The target is bacterial 2-C-methyl-D-erythritol 2,4-cyclodiphosphate synthase: MGNSTRIGQGIDVHPLVEGRPLIVGGVGIPYDRGLEGDTDGDVLTHALMDAILGALALGDLGTYFKSDDPRVQGASSLTLLQQVVVMMKHHGYQLVSADMTIVAQKPKMAPYILAMRENLSRVCECDLDRMSVKATTTDHLGALGREEGIMALCVVLLGI

The starting design is an 87-residue minibinder: MSEAEEKFEIMKGFPRHFVEQYALEVEIAEKKKGRKLTFEEKAEIFGGIADIFAKEMPKLSLEELKKLRKNLDEENKKLKEELEKLR

Predicted complex (target, then binder):
Amino acid sequence: MGNSTRIGQGIDVHPLVEGRPLIVGGVGIPYDRGLEGDTDGDVLTHALMDAILGALALGDLGTYFKSDDPRVQGASSLTLLQQVVVMMKHHGYQLVSADMTIVAQKPKMAPYILAMRENLSRVCECDLDRMSVKATTTDHLGALGREEGIMALCVVLLGI
Amino acid sequence: MSEAEEKFEIMKGFPRHFVEQYALEVEIAEKKKGRKLTFEEKAEIFGGIADIFAKEMPKLSLEELKKLRKNLDEENKKLKEELEKLR
């Protein structure tokens, strides 16, 4: 049977380190630490990009955005997401729904979730109600519970 | 509801499970070693989970996804029991 829809998943984790701004879902969050990475470290946007690429069987972020590329170094992850969205549309697909989870003991994400959804839905060119973002902790369990990093997970549904 | 939509609904339940799995595996490993894990050790645990979530799961049928979810629930139950024995 032919299927006009595709499902993809992405998962990412970045260390929390001093001396970096905290960017999640394109939102600058006031905090004393930020996420390490070649780009702005935006773990949520990265998980979304990997989910989209995965749904299209196009590999992962590392395939297209090399760490030694000066245009990637320090780049806004929303700018990279825009490029992934262009690739998705070129393959004849659009984002139907995304369901995303941020795993962070601190800071609390709730005040920023709407802005994250606005940023991601705008770049993905989908309605706001198609971009779900949730936050949770591990109740102080493990490395994430010790505030050593932030994890993000994403599931997407693409359609023609 | 199409098969793809049904798969999507099932898939939305896996992130919570893998979050729990990662947290438990790190905690258990640290208890066994008597120290915090290095970055490389945590990356290895993360990599195993990422392989399942990003590489293996996209290849599964709807019925295989349903079975996987039940298996992972049982595995997390075992991890919780293991952690309690180490405390």

The site is largely a face of β-strands, where the target presents the hydrophobic Ile7, Ile11, Met151, Leu153 and Val155 alongside polar Gln9. An adjoining stretch of loop and helix contributes Thr138, Leu141, Arg146 and Glu148. The binder covers this surface with two helices. All structures and effects described here are computed, and none has been confirmed by experiment.

The first mutant combines K12I and F53Q. In the starting design, Lys12 of helix 1 rests against the target's Asp99, and Phe53 of helix 2 covers its Gln9, Gly10, Ile11 and Val155. Predicted binding worsens sharply, and no reliable complex emerges. Losing the aromatic cover is a plausible cause, but so is placing a hydrocarbon beside an acid.

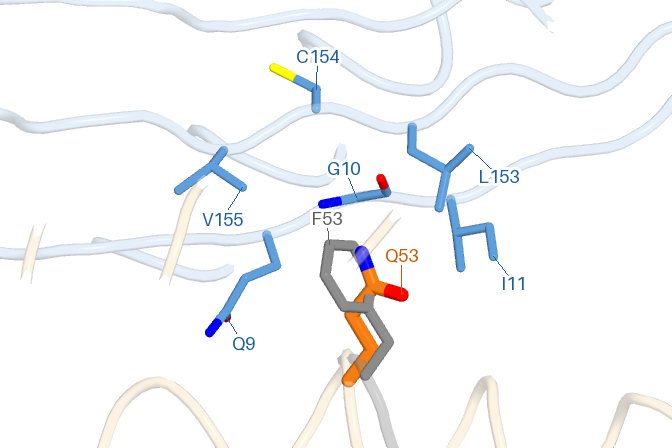
F53Q, overlaid on the earlier pose near target Gln9, Ile11 and Val155, with the old side chain gray, the new one orange and target residues blue. Here and below, any dashes link polar atoms that lie close in one sampled model; the discussion ignores those that don't recur across predictions.

P15A replaces a helix 1 proline that lies on the target's Leu153 and Val155. The short version is likely no change in binding, so the starting design stays. Alanine keeps only Leu153, while binder Phe53 gains a backbone hydrogen bond to target Gln9, which may offset the loss.

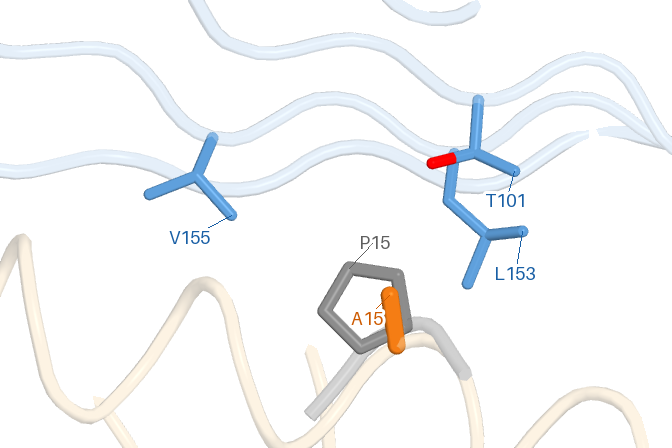
P15A with target Thr101, Leu153 and Val155.

M57T alters a helix 2 methionine that only grazes the target's Gln9. The mutant is predicted to bind more strongly and becomes the running best. Threonine hydrogen-bonds to Gln9, although binder Met11 loses touch with target Val155. A short hydroxyl-bearing side chain probably suits the glutamine amide better than a flexible, nonpolar one.

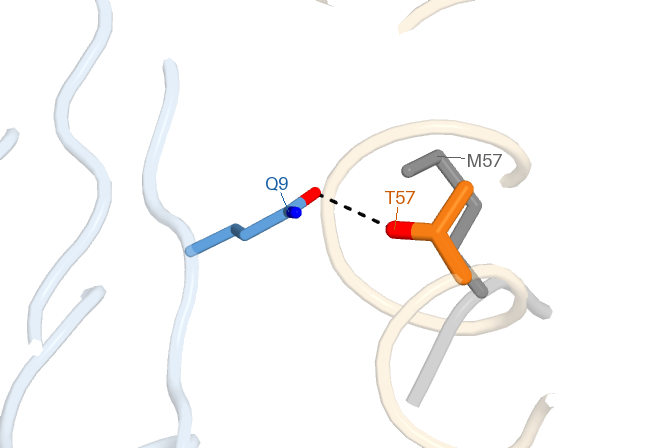
M57T with target Gln9.

A4E falls early in helix 1, where alanine brushes the target's Thr5, Ile7 and Leu157. Its computed effect is reduced engagement, and it is set aside. Glutamate still skims Thr5 and Ile7 but finds no charged partner, so it may pay a desolvation cost for little return.

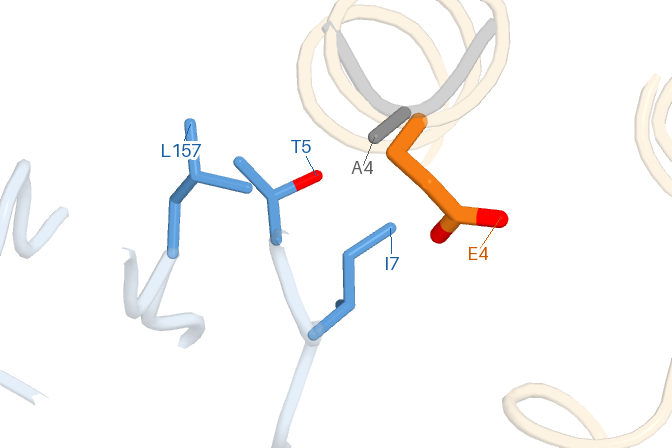
A4E with target Thr5, Ile7 and Leu157.

P15A is next made alongside Thr57, in a design whose proline leans on the target's Leu153. Here predicted binding worsens, and proline stays. Alanine scarcely reaches target Thr101 and Leu153. Binder Phe18 moves onto Ile11, Met151 and Leu153, while Phe53 loses its packing against Gln9, Gly10 and Leu153. The cost of this substitution apparently depends on how the neighboring side chains settle.

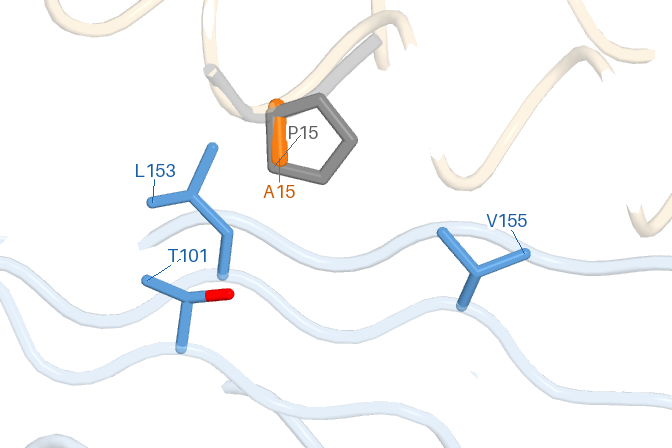
P15A in the Thr57 design, with target Thr101, Leu153 and Val155.

E30Q neutralizes a helix 1 glutamate that forms a salt bridge with the target's Arg146. The likely result is far worse binding, with no dependable pose. Since glutamine retains nearly the same size and shape, the negative charge appears to be what matters.

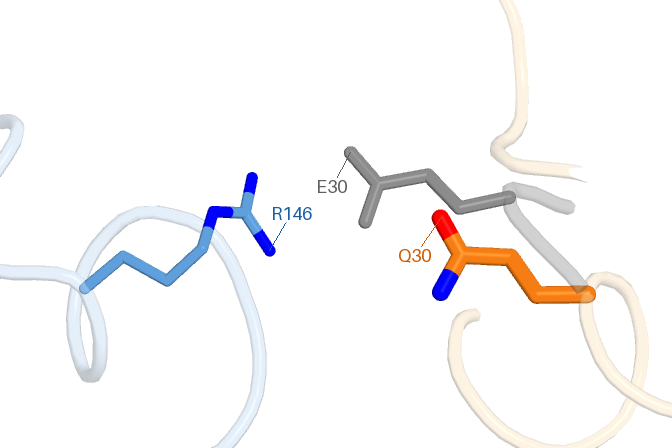
E30Q with target Arg146.

F53L exchanges the ring that spans the target's Gln9, Gly10, Ile11, Leu153 and Val155 for a branched aliphatic group. The modelled interaction is weaker than that of the running best. Leucine holds only Gln9 and Ile11. Glycine leaves a shallow, open patch on a strand, which a broad ring probably covers better.

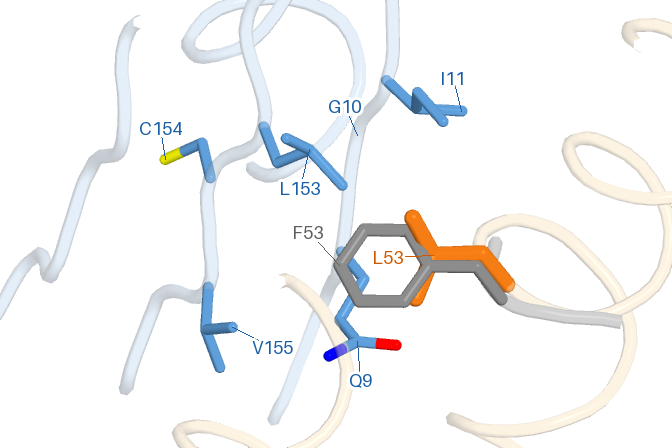
F53L with target Gln9, Gly10, Ile11, Leu153 and Val155.

A50L enlarges a helix 2 residue that lightly touches the target's Ile11. Predicted engagement is greatly reduced, and the binder has no well-defined placement. The light contact need not signal spare room: leucine probably pushes the helix away from the strands.

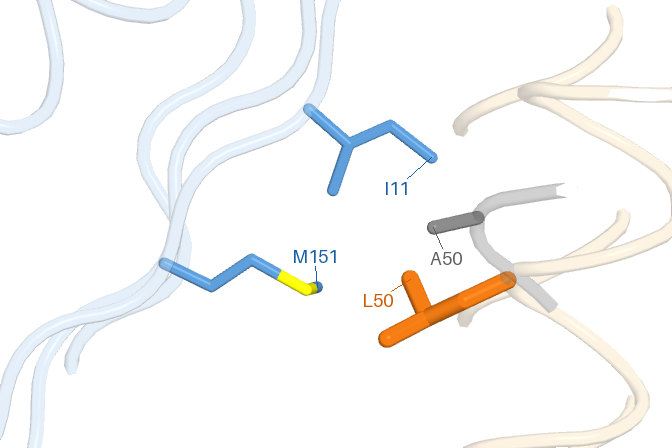
A50L with target Ile11 and Met151.

F8L and Y22F arrive together in helix 1. Phe8 lies across the target's Ser97, Val155, Val156 and Leu157, and Tyr22 against its Leu144 and Met151. Binding is predicted to worsen greatly, leaving no trustworthy complex. One substitution removes a ring and the other a hydroxyl, and either or both could be responsible.

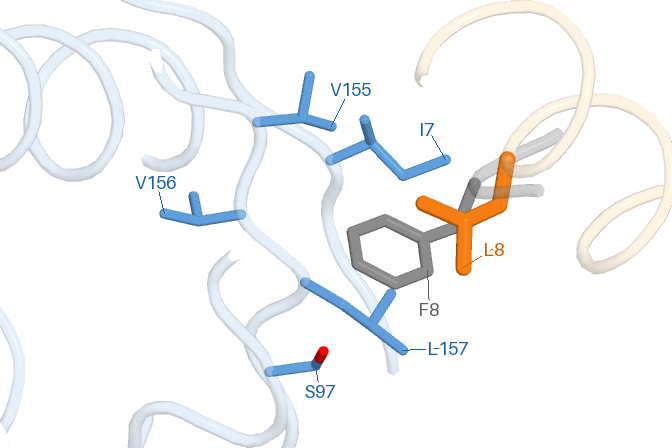
F8L with target Ile7, Ser97, Val155, Val156 and Leu157.

E20D shortens an acidic helix 1 residue that has no lasting contact with the target. The short version is likely much better binding, and this mutant becomes the running best. Aspartate makes no steady contact either, but binder Arg16 now hydrogen-bonds to the target's Thr136 and the backbone of Thr137. The effect seems indirect, perhaps through the positioning of nearby side chains or the helix itself.

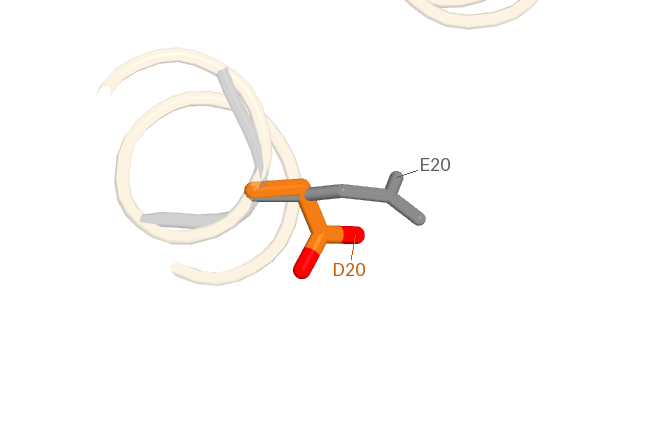
E20D, with no target residue close enough to be drawn.

R16A removes the arginine that bonds to the target's Thr136 and Thr137. The predicted interaction roughly matches that of the running best, which is retained. Alanine makes no steady contact. Binder Ser2 and Ala4 engage target Thr5, while Lys7 and Val19 leave Ile7 and Leu153, respectively. The arginine's hydrogen bonds thus appear dispensable, and the contacts leave the benefit of Asp20 unexplained.

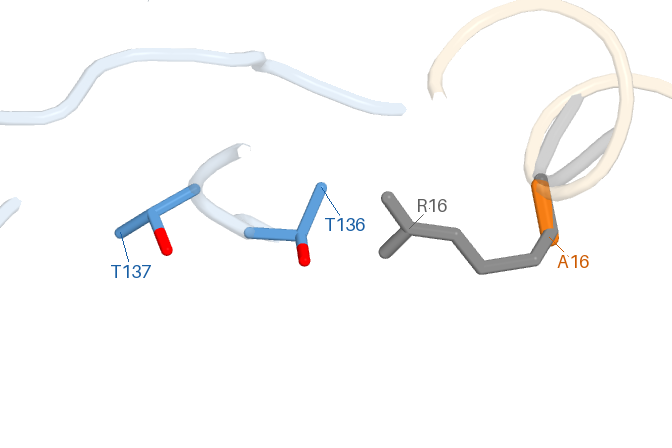
R16A with target Thr136 and Thr137.

A23I adds bulk in helix 1 where alanine sits against the target's Thr138 and Leu141. Computed engagement falls steeply, and no credible pose remains. The helix probably passes too close to this loop to accommodate a β-branched side chain.

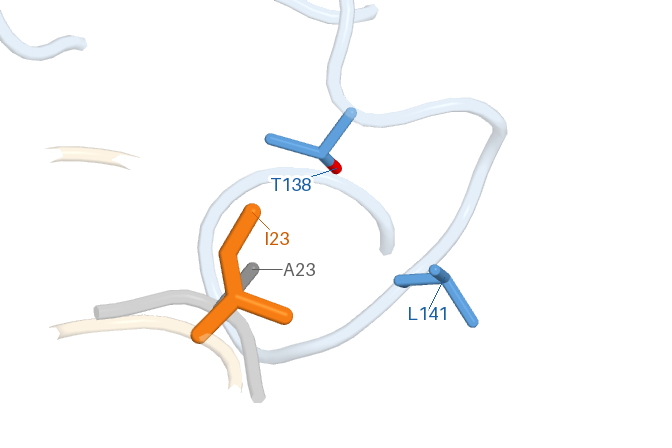
A23I with target Thr138 and Leu141.

V19F puts a ring one helical turn earlier, where valine fits against the target's Val103 and Leu153. Predicted binding worsens severely, again without a reliable complex. Phenylalanine matches the hydrophobic surroundings but is probably too large for them.

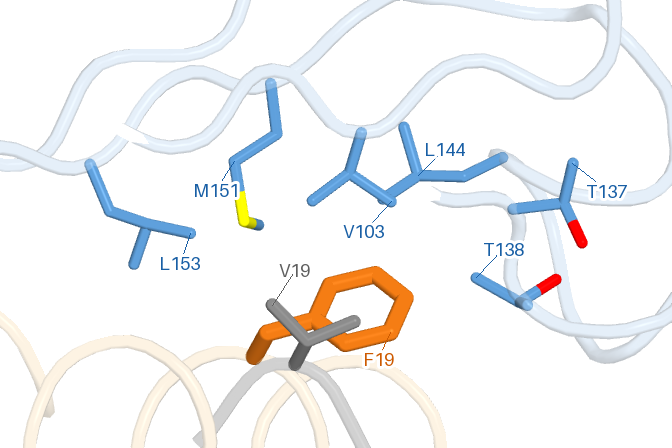
V19F with target Val103, Thr137, Thr138, Leu144, Met151 and Leu153.

P15N places an amide where proline meets the target's Leu153. The likely outcome is much worse binding. Asparagine keeps that contact and hydrogen-bonds to target Gln9, but binder Phe53 loses packing on Gln9, Gly10 and Leu153 as Phe18 settles onto Ile11 and Met151. The resemblance to the second P15A mutant suggests that proline helps preserve the surrounding packing, which the new hydrogen bond cannot replace.

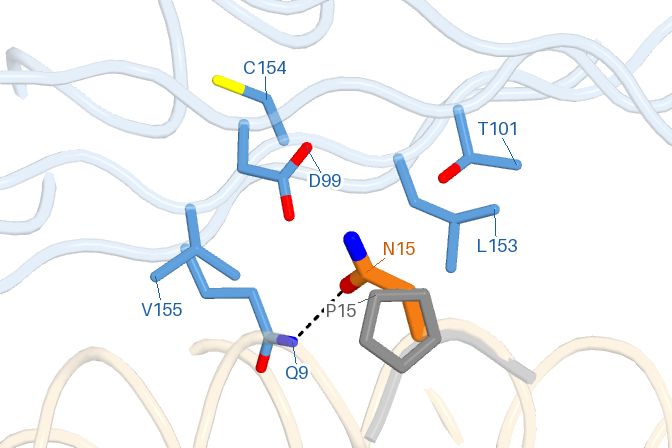
P15N with target Gln9, Thr101, Leu153 and Val155.

A23L is paired with L24M. Ala23 abuts the target's Thr138 and Leu141, whereas Leu24 only skims Leu141. The modelled interaction is far weaker than that of the running best, with no settled pose. Crowding at position 23 would agree with A23I, though a contribution from methionine cannot be excluded.

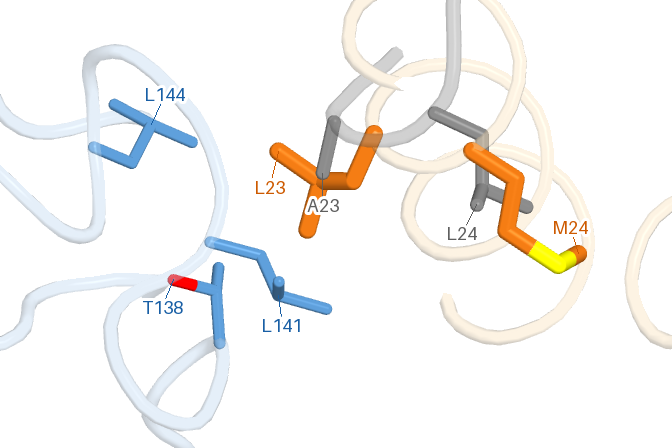
A23L and L24M with target Thr138, Leu141 and Leu144.

P15I is combined with E27L. The proline contacts the target's Leu153, while Glu27 lies along its Leu141 and hydrogen-bonds to the Gly142 backbone. Predicted engagement is sharply reduced. Isoleucine reaches Thr101 and Leu153, and leucine rests on Leu141 and Gly142 without the hydrogen bond. Binder Lys12 gains a salt bridge to target Asp99, but Phe53 again leaves Leu153. Disturbed packing, the missing hydrogen bond or both may outweigh the new contacts.

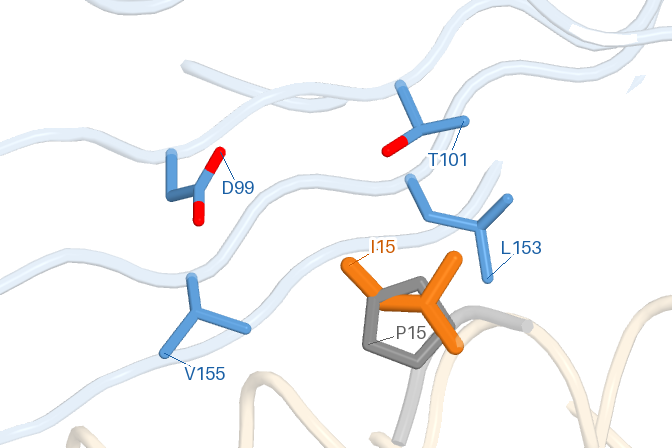
P15I with target Asp99, Thr101, Leu153 and Val155.

F39Y and D51S both lie in helix 2. Phe39 just reaches the target's Pro15, and Asp51 has no steady target contact. Predicted binding improves, and both substitutions are kept. Tyrosine touches Pro15 just as lightly and serine finds no partner, so the contacts neither explain the gain nor assign it to one substitution.

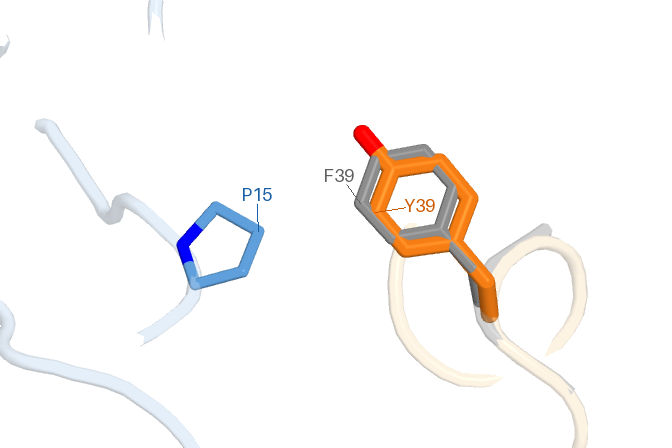
F39Y with target Pro15.

The best design overall carries E20D, F39Y, D51S and M57T. Its modelled interface is confident, and it is predicted to bind far better than the start: MSEAEEKFEIMKGFPRHFVDQYALEVEIAEKKKGRKLTYEEKAEIFGGIASIFAKETPKLSLEELKKLRKNLDEENKKLKEELEKLR

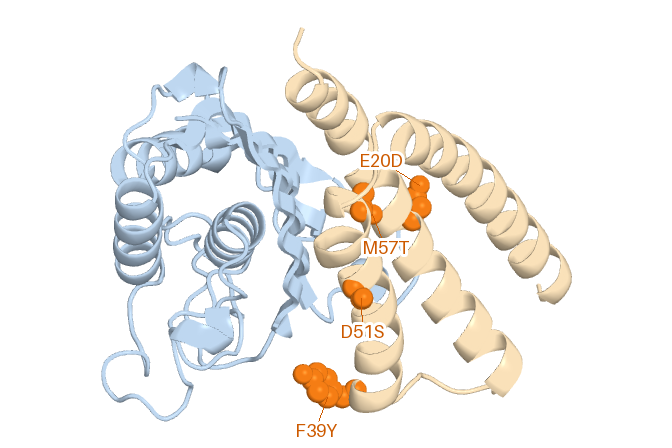
The final complex, with the target pale blue, the binder pale orange and side chains that differ from the start as orange spheres.

The predictions favor a binder that covers the target's strands with closely fitted hydrophobic side chains. Binder position 53 prefers an aromatic ring over the target's Gln9, Gly10 and Ile11. Phe8, Tyr22 and Phe46 extend the aromatic cover, although none is tested alone. Proline is the safest choice at 15 and compact valine fits at 19, while the close approaches at 23 and 50 favor alanine.

Among polar groups, the predictions favor an acid at binder position 30 facing the target's Arg146, and threonine at 57 beside its Gln9. Binder Glu27 and Lys42 also pair with the target's Gly142 backbone and Glu148, though their individual worth is unknown. Asp20 and the Tyr39–Ser51 combination help for reasons the contacts do not reveal. The changes to avoid are extra bulk at tight positions, a smaller side chain at 53, neutralization of Glu30, an acid at 4, and new polar contacts bought at the expense of packing.